User: The target is the putative snRNP Sm-like protein from Methanopyri: MRPHDCLRDFLDDIVIVELKTGKTLRGRLVSFDGHLNLVLDDCVEIDEDSEVRLGRVLIRGDSVTLISPAEVG

The starting antibody Fv, numbered sequentially along each chain, is: VH: EVQLVESGGGLVQPGGSLRLSCAASGFTSDKYYIHWVRQAPGKGLEWVASIRMKNGNAYYADSVKGRFTISADTSKNTAYLQMNSLRAEDTAVYYCARFTFTYSGRGYELETYWGQGTLVTVSS VL: DIQMTQSPSSLSASVGDRVTITCRASQDISNNLAWYQQKPGKAPKLLIYSASSLQSGVPSRFSGSRSGTDFTLTISSLQPEDFATYYCQQISYFNPPLTFGQGTKVEIK

In silico complex, binder last:
């Protein structure tokens, strides 16, 4: 079983996504395909002391190094 | 406060069955997995099975597929591991665990929760 | 599947020694690696996440670093309470399957 086989579990959840570039994104997972391409809504890019709002974002599956549900602490 | 407590371990003969429980308390979300991770005496950590509490989707290591069944009762915040057709190599301490990324506006932290473990011994 | 290869399998050291444990990922996992300490009879305890981020309450003598797919846990000055087994875990996906290194047992001379 590959880790991305579980993406259906994350639909409509707030997720964090890390990219191969080192960028960290947070957004609501709206959809995905068999190549791990993702659509996030209300997406923000997290920087050390700031968030850059991106809105709706398509993320190439081959750029993703981490995806996980996130919870408010 | 957040806790996971395993129960149900014991001594059983090969071919036998046991049911383990992982009772969770203090958690406010069902959006994460409960994992079972076992450790044979003197050996490393081995993932066994996981369940997504929100929807009941279950995942198994190849070594236990077809013999073990993981389930959840969300009304009790409890996950179960039904172990059938037990073999000597299933002898281990069984831990349940939950891993969570949390955020609070400035960054993300990993939080890990493990139970104390419950010993399963499969021996003639 | 990602495999984590950990070395050494065991080591002996004296109080005050610098100890280095290595974990290699079978493919690029970015900084998505955690280190755990496990003492006999206890569950694993998180020390470091994201390769180098020290968990709250963990002594500063513990540190983590990354070079490509090679990850290192360092204990700068070994203390008696550091006698334990250490595991790495890839954390790119905290959904199954979970993938751990084989462990490194640290013994105090």
């Amino acid at each position: 079983m590959r880790p991305h086989d579980c993406l259906r579990d994350f639909l409509d959840d707030i997720v964090i996504v890390e990219l191969k570039t080192g960028k960290t994104l947070r957004g609501r997972l709206v959809s995905f395909d068999g190549h791990l391409n993702l659509v996030l809504d209300d997406c923000v890019e997290i920087d050390e002391d700031s968030e850059v709002r991106l809105g709706r974002v398509l993320i190439r599956g081959d750029s993703v190094t981490l995806i996980s549900p996130a919870e408010v602490g | 406060e957040v806790q996971l407590v395993e129960s149900g371990g014991g001594l059983v003969q090969p071919g036998g069955s046991l049911r383990l429980s992982c009772a969770a308390s203090g958690f406010t979300s069902d959006k994460y997995y409960i994992h079972w991770v076992r450790q044979a005496p003197g050996k490393g950590l081995e993932w066994v099975a996981s369940i997504r509490m929100k929807n009941g989707n279950a995942y198994y290591a190849d070594s236990v597929k077809g013999r073990f069944t993981i389930s959840a009762d969300t009304s009790k915040n409890t996950a179960y591991l039904q172990m059938n057709s037990l073999r000597a190599e299933d002898t281990a301490v069984y831990y349940c665990a939950r891993f969570t990324f949390t955020y609070s506006g400035r960054g993300y932290e990993l939080e890990t929760y493990w139970g104390q473990g419950t010993l399963v011994t499969v021996s003639s | 599947d990602i495999q984590m290869t950990q070395s050494p399998s065991s080591l002996s050291a004296s109080v005050g020694d610098r100890v280095t444990i290595t974990c290699r990922a079978s493919q690029d996992i970015s900084n998505n690696l955690a280190w755990y300490q496990q003492k006999p009879g206890k569950a694993p305890k998180l020390l470091i996440y994201s390769a180098s981020s020290l968990q709250s309450g963990v002594p500063s003598r513990f540190s983590g670093s990354r070079s490509g797919t090679d990850f290192t846990l360092t204990i700068s000055s070994l203390q008696p309470e550091d006698f334990a087994t250490y595991y790495c875990q890839q954390i790119s996906y905290f959904n199954p399957p979970l993938t751990f290194g084989q462990g490194t047992k640290v013994e105090i001379k």

Model: All structures and effects of substitutions here are inferred from computational predictions, not measured.

User: Light Ser30 rests against target Thr65. Does light Ser30→Asn reduce binding to the target?

Model: No, predicted binding holds. Asparagine meets the same Thr65, so either small polar side chain seems to serve here in CDR-L1. The starting design remains the baseline.

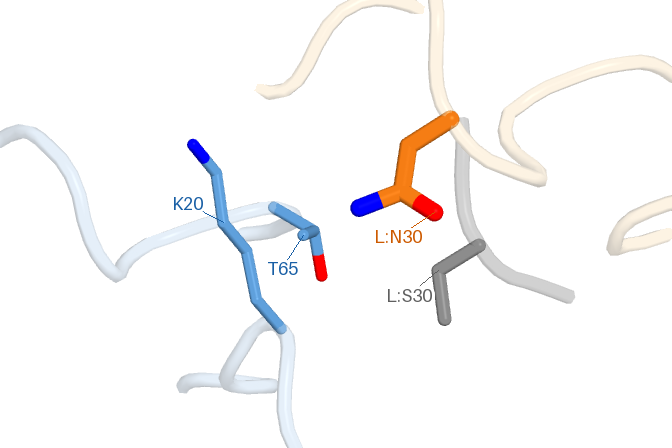
Light Ser30→Asn near target Lys20 and Thr65, with the old side chain gray, the new one orange and target residues blue. In every panel, a dashed line is a polar contact in that particular model; some don't hold up in repeat predictions, and the text doesn't count them.

User: In CDR-L3, Ile91 grazes target Leu66, and Tyr93 lies against target Pro3 and Ile67. True or false: light Ile91→Leu with light Tyr93→Gly strengthens binding.

Model: False; predicted binding gets weaker, and the baseline stays. The mutant has no reliable placement on the target. Glycine removes a packing side chain and may loosen the loop, though either substitution could be responsible.

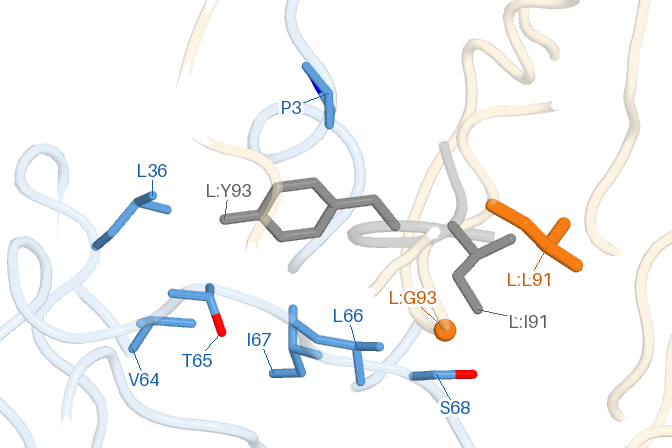
Light Tyr93→Gly and Ile91→Leu, overlaid on the earlier pose, near target Pro3, Leu66 and Ile67.

User: Heavy Tyr108 in CDR-H3 touches target Ile16, and light Asn95 touches target Cys6. Consider heavy Tyr108→Leu with light Asn95→Gly. Does the pair raise, lower or preserve binding?

Model: It preserves predicted binding, and neither is kept. Leucine reaches target Ile16, Glu18 and Leu66, while glycine makes no lasting contact and heavy Lys31 loses its salt bridge to target Asp13. The gains and losses may cancel.

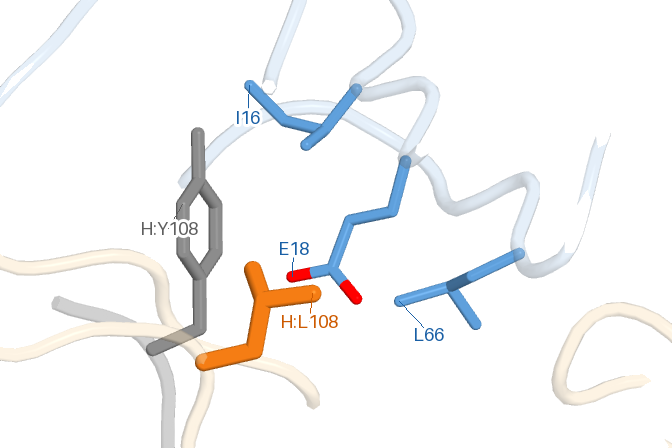
Heavy Tyr108→Leu by target Ile16, Glu18 and Leu66, with the old binder overlaid on the new pose.

User: Returning to light Asn95, against target Cys6, categorise Asn95→Thr alone: affinity-enhancing, affinity-reducing or affinity-neutral.

Model: Affinity-neutral, as modelled. Threonine touches target Phe10 as well as Cys6, but light Pro96 loses its own contact with Cys6, which suggests an even trade. The baseline is unchanged.

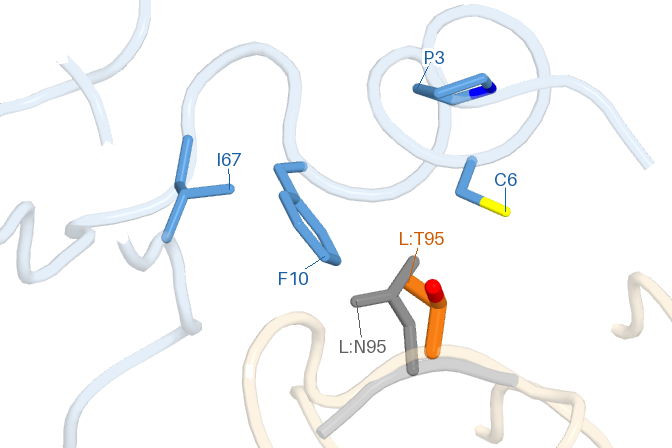
Light Asn95→Thr with target Pro3, Cys6, Phe10 and Ile67.

User: Heavy Tyr103 contacts target Ile14, Arg26 and Ala70 through Val72, with backbone hydrogen bonds to Glu71 and Gly73. Light Tyr93 meets target Pro3 and Ile67. Would heavy Tyr103→Val with light Tyr93→Met be a gain or a loss?

Model: A predicted gain, and this mutant becomes the baseline. Valine sits against target Arg26 and Ile46 and keeps the backbone bond to Glu71. Methionine meets target Val64 and Thr65 and forms a backbone bond with Ile67. Heavy Lys31 also trades target Asp13 for Pro69 and Ala70. Less bulky side chains may let the loops settle better, but the two effects cannot be separated.

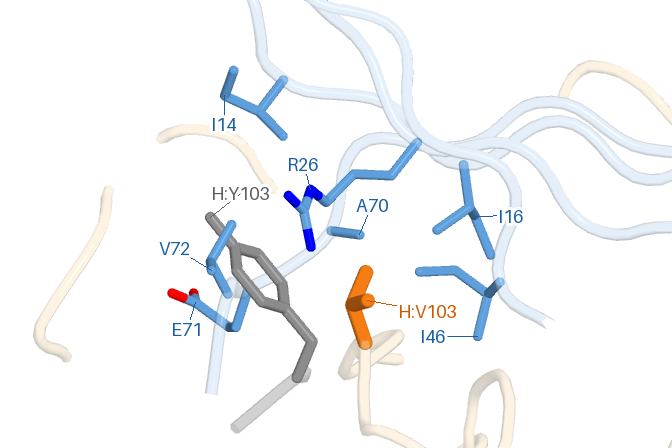
Heavy Tyr103→Val among target residues including Ile14, Arg26, Ile46 and Glu71.

User: Heavy Phe101 contacts target Ile16, Ser68 and Ala70 and shares a backbone bond with Glu71; heavy Gly107 just brushes target Ile46. Could you tell me how binding shifts, if at all, with heavy Phe101→Asp and Gly107→Asn?

Model: It shifts downward in the prediction, so both are dropped. No dependable pose emerges. Placing a charge beside nonpolar target residues may be costly, as may losing glycine's flexibility.

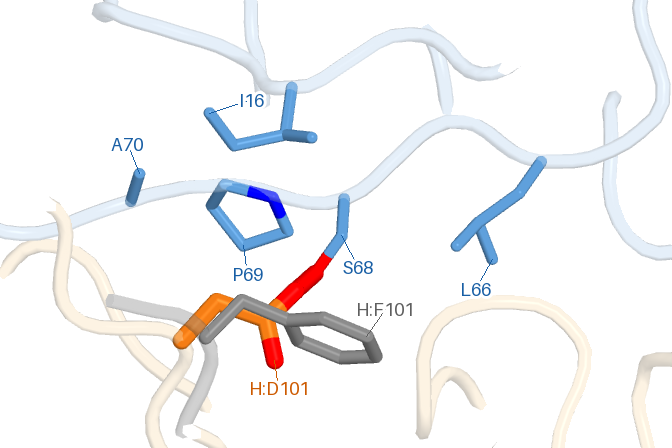
Heavy Phe101→Asp near target Ile16, Leu66, Ser68, Pro69 and Ala70.

User: Heavy Tyr32 touches target Pro69 and hydrogen-bonds to Glu71. Heavy Tyr59 touches target Met1 and Cys6 and hydrogen-bonds to Asp9. Does heavy Tyr32→His with Tyr59→Thr reduce binding?

Model: Yes, it greatly reduces predicted binding, and the baseline stands. The complex is too uncertain to show new contacts. The shorter side chains plausibly cannot reach the tyrosines' partners, though which loss matters more is unknown.

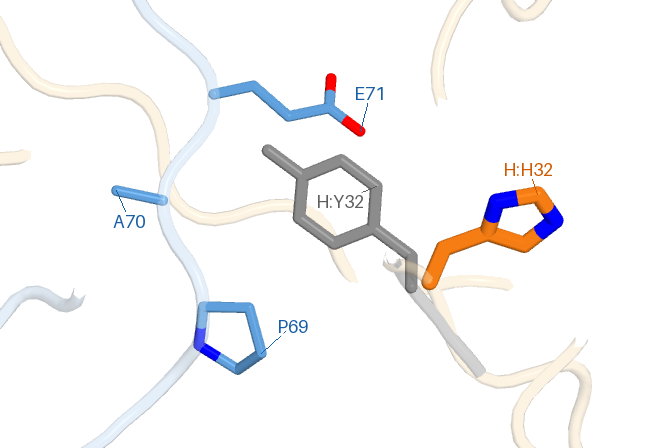
Heavy Tyr32→His beside target Pro69, Ala70 and Glu71.

User: Heavy Thr102 skims target Glu71 and Gly73, while heavy Val103 contacts target Arg26, Ile46 and the Glu71 backbone. True or false: heavy Thr102→Arg with Val103→Phe strengthens binding.

Model: False; computed binding gets far weaker, and neither is carried forward. The mutant cannot be placed with confidence. Two larger neighbours might crowd CDR-H3 against the target, but that is conjecture.

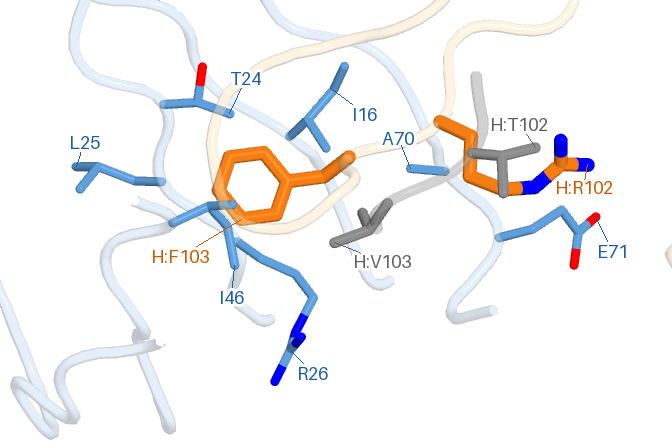
Heavy Val103→Phe and Thr102→Arg, overlaid on the earlier pose, near target Arg26, Ile46 and Glu71.

User: Heavy Phe101 lies against target Ile16, Ser68 and Ala70, and heavy Tyr108 against target Ile16, Glu18 and Leu66. Consider heavy Phe101→Tyr with Tyr108→Phe. Does this raise, lower or preserve binding?

Model: It lowers predicted binding, so the baseline stays. One ring gains a hydroxyl and the other loses one. Without a trustworthy pose, the contacts cannot explain the decline.

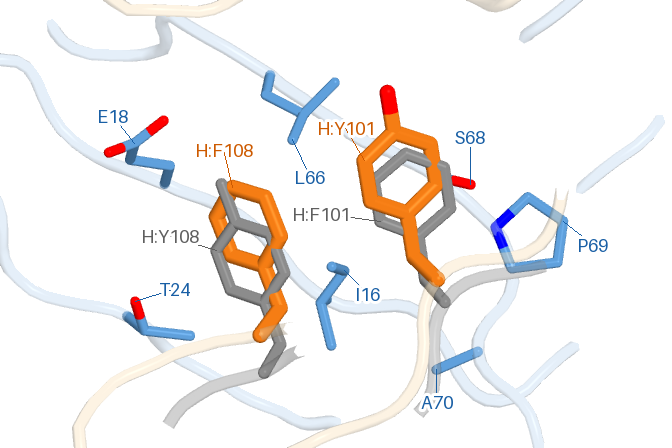
Heavy Phe101→Tyr and Tyr108→Phe around target Ile16, Glu18, Leu66 and Ser68.

User: Heavy Thr102 has only glancing contact with target Glu71 and Gly73, as does light Asn95 with target Cys6, Phe10 and Ser68. How would you categorise heavy Thr102→Ile with light Asn95→Pro: enhancing, reducing or neutral?

Model: Affinity-reducing, by prediction, and both are set aside. Isoleucine stays peripheral, while proline presses on target Cys6 and Phe10. Heavy Lys31 and Arg98 gain salt bridges, but CDR-H1 loses contacts with target Pro69 and Ala70. These mixed changes offer no clear explanation, although proline could constrain CDR-L3 unfavourably.

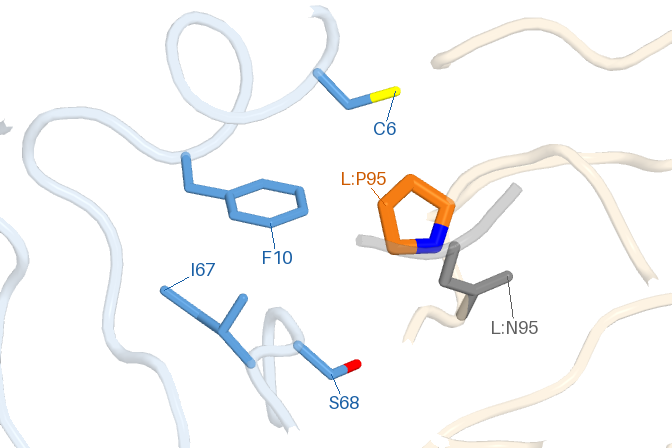
Light Asn95→Pro with target Cys6, Phe10, Ile67 and Ser68.

User: Heavy Arg52 in CDR-H2 lies against target Asp9, hydrogen-bonds to its backbone and forms a salt bridge with Asp13. Would heavy Arg52→Tyr be a gain or a loss?

Model: A gain in predicted binding, and it joins the baseline. Tyrosine fits against target Asp9, Phe10 and Pro69, while heavy Lys31 leaves target Pro69 and Ala70 and regains its salt bridge to Asp13. The ring probably suits this partly nonpolar patch, with lysine covering the charge that arginine leaves behind.

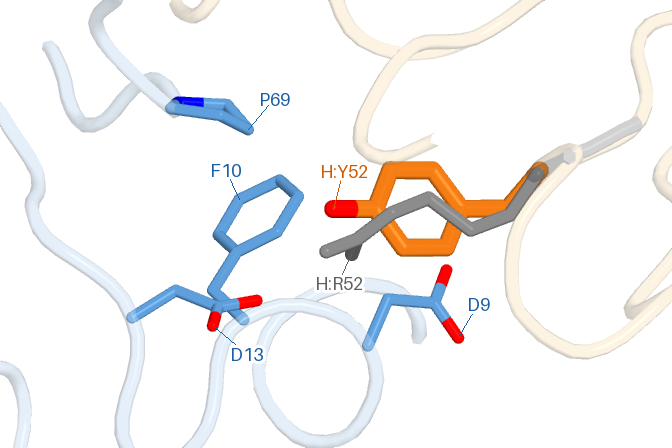
Heavy Arg52→Tyr beside target Asp9, Phe10, Asp13 and Pro69.

User: Heavy Tyr33 hydrogen-bonds to target Asp9 and touches Phe10. Heavy Val103 now meets target Ile16, Arg26 and the Glu71 backbone. Can you tell me how binding shifts, if at all, with heavy Tyr33→Ile and Val103→Ile?

Model: It is predicted to shift sharply downward, so neither is kept. Heavy Ile33 still touches target Phe10 but cannot bond to Asp9, and heavy Tyr52 loses its Phe10 contact. Heavy Ile103 adds contacts with target Ala70 and Gly73. The missing tyrosine hydroxyl is therefore a likely cause, though this mutant does not isolate it.

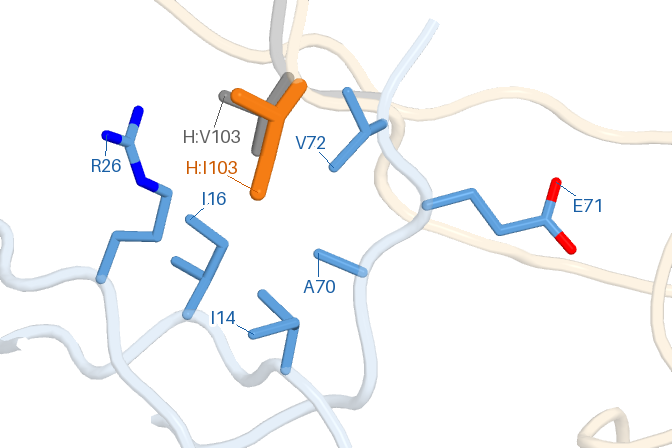
Heavy Val103→Ile among target residues including Ile16, Arg26, Ala70 and Glu71.

User: Heavy Ser29 grazes target Glu71, and heavy Thr100 rests against it. Does heavy Ser29→Val with Thr100→Ser reduce binding?

Model: No, modelled binding holds, and the baseline is unchanged. Neither new residue keeps a steady contact, but heavy Tyr32 picks up packing and a hydrogen bond with target Glu71, which may compensate.

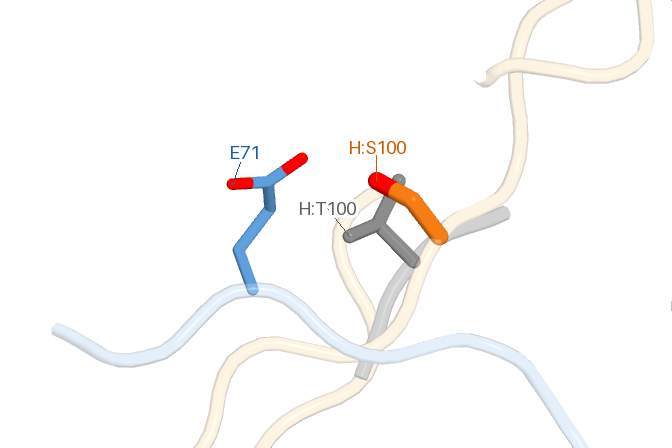
Heavy Thr100→Ser next to target Glu71.

User: Heavy Tyr108 now hydrogen-bonds to target Glu18 and touches Thr24; light Pro96 lies on target Met1 and Cys6. Consider heavy Tyr108→Leu with light Pro96→Gly. Does the pair raise, lower or preserve binding?

Model: It raises predicted binding, and both enter the baseline. Leucine contacts target Ile16, Glu18 and Leu66. Glycine hardly reaches target Met1, but nearby light Phe94 gains packing against target Cys6 and Leu36. A more flexible CDR-L3 may let that ring settle in. The same leucine is part of an earlier neutral pair, which hints at a role for glycine, but the different backgrounds leave the credit unresolved.

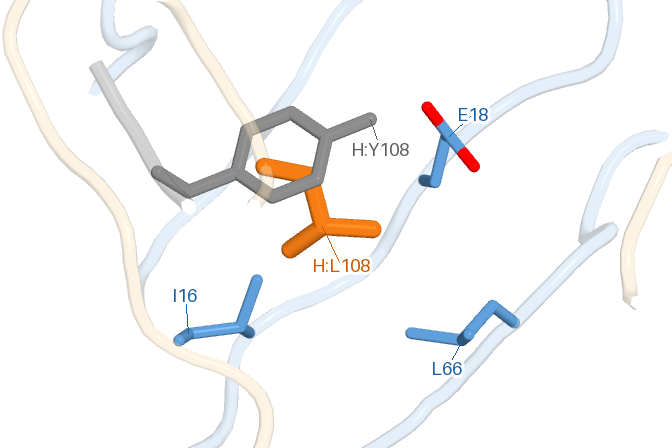
Heavy Tyr108→Leu near target Ile16, Glu18 and Leu66, with the old binder superimposed on the new pose.

User: Heavy Asn55 hydrogen-bonds to target Asp9. Categorise heavy Asn55→Asp: affinity-enhancing, affinity-reducing or affinity-neutral.

Model: Strongly affinity-reducing in the prediction, so asparagine stays. Aspartate has nearly the same shape but replaces a hydrogen-bond donor with a negative charge close to target Asp9. Repulsion between the two acids is the likely reason.

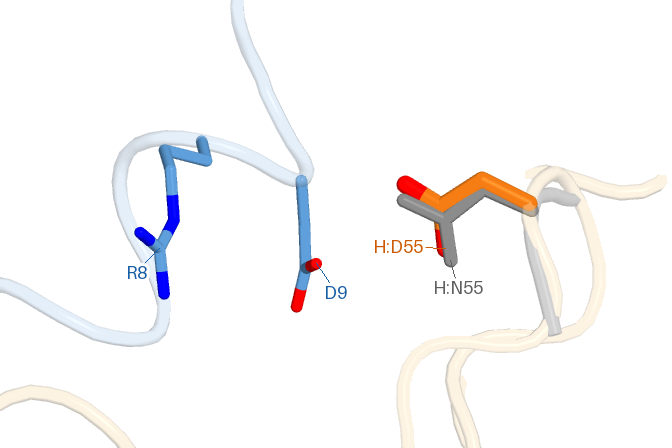
Heavy Asn55→Asp beside target Arg8 and Asp9.

User: Heavy Phe101 now sits against target Leu66 and Ser68. Would heavy Phe101→Gln be a gain or a loss?

Model: Neither one, as computed, and the baseline keeps phenylalanine. Glutamine touches the same two residues, suggesting that an aromatic ring is not essential here in this background.

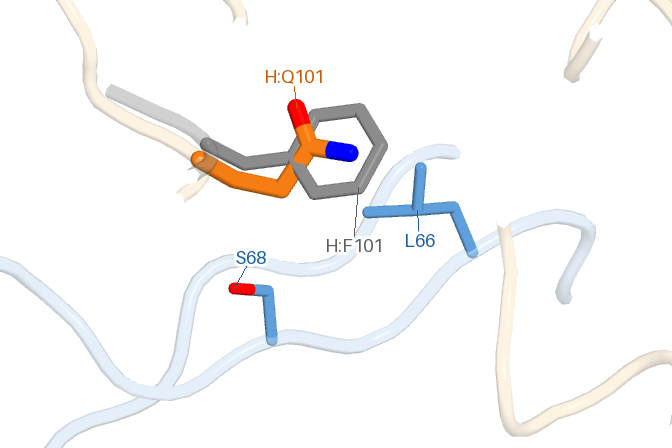
Heavy Phe101→Gln with target Leu66 and Ser68.

User: Heavy Lys31 forms a salt bridge with target Asp13, and light Pro97 brushes target Met1. Could you tell me how binding shifts, if at all, with heavy Lys31→Asn and light Pro97→Tyr?

Model: Predicted binding shifts downward, and neither is kept. Asparagine bonds to the backbone of target Ala70 instead, and tyrosine lies on target Met1 and Cys6, while light Met93 loses its Met1 contact. The lost salt bridge may contribute, but other mutants lose it without a net penalty, so disturbance of CDR-L3 is also plausible.

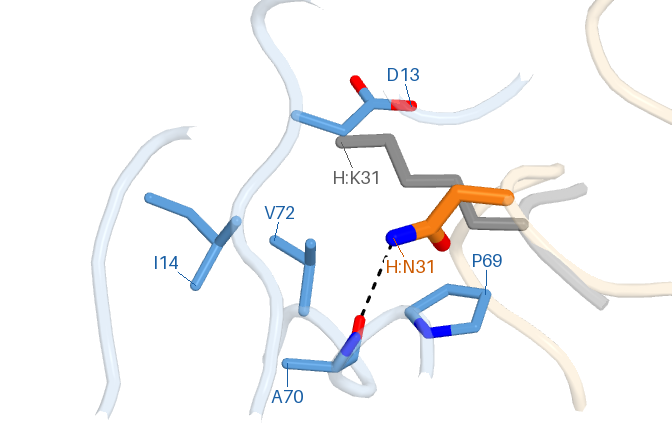
Heavy Lys31→Asn near target Asp13, Ile14, Pro69, Ala70 and Val72.

User: Which design comes out best overall?

Model: The one carrying heavy Arg52→Tyr, Tyr103→Val and Tyr108→Leu with light Tyr93→Met and Pro96→Gly. It is predicted to bind far better than the start, with a confidently modelled interface.

Its sequence is: VH: EVQLVESGGGLVQPGGSLRLSCAASGFTSDKYYIHWVRQAPGKGLEWVASIYMKNGNAYYADSVKGRFTISADTSKNTAYLQMNSLRAEDTAVYYCARFTFTVSGRGLELETYWGQGTLVTVSS VL: DIQMTQSPSSLSASVGDRVTITCRASQDISNNLAWYQQKPGKAPKLLIYSASSLQSGVPSRFSGSRSGTDFTLTISSLQPEDFATYYCQQISMFNGPLTFGQGTKVEIK

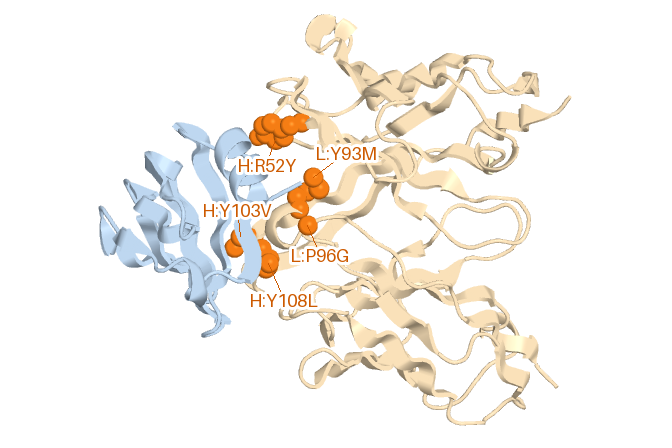
The final complex, with the target pale blue, the binder pale orange and side chains that differ from the start as orange spheres.

User: What does this target want from a binder?

Model: The predictions favour hydrogen-bond donors around target Asp9, supplied by heavy Tyr33, Asn55, Asn57 and Tyr59. Beside them, an aromatic ring at heavy 52 covers target Phe10 and Pro69. Positive side chains meet other target acids: heavy Lys31 and Lys54 pair with Asp13, and heavy Arg98 with Glu71.

On the target's strands, around Ile16, Ile46 and Leu66, the favoured design uses the aliphatic heavy Val103 and Leu108, while heavy 101 accepts phenylalanine or glutamine. Light Phe94, with Met93 and Gly96 nearby, occupies a hydrophobic patch of target Pro3, Cys6, Leu7, Leu36, Val64 and Ile67. The retained CDR-H3 and CDR-L3 substitutions are supported only as pairs.

The predictions argue most clearly against a negative charge beside target Asp9. With less certainty, because the evidence comes from paired substitutions, they also disfavour removing the tyrosines that bond to it, putting an acid at heavy 101, or adding bulk at heavy 102 and 103.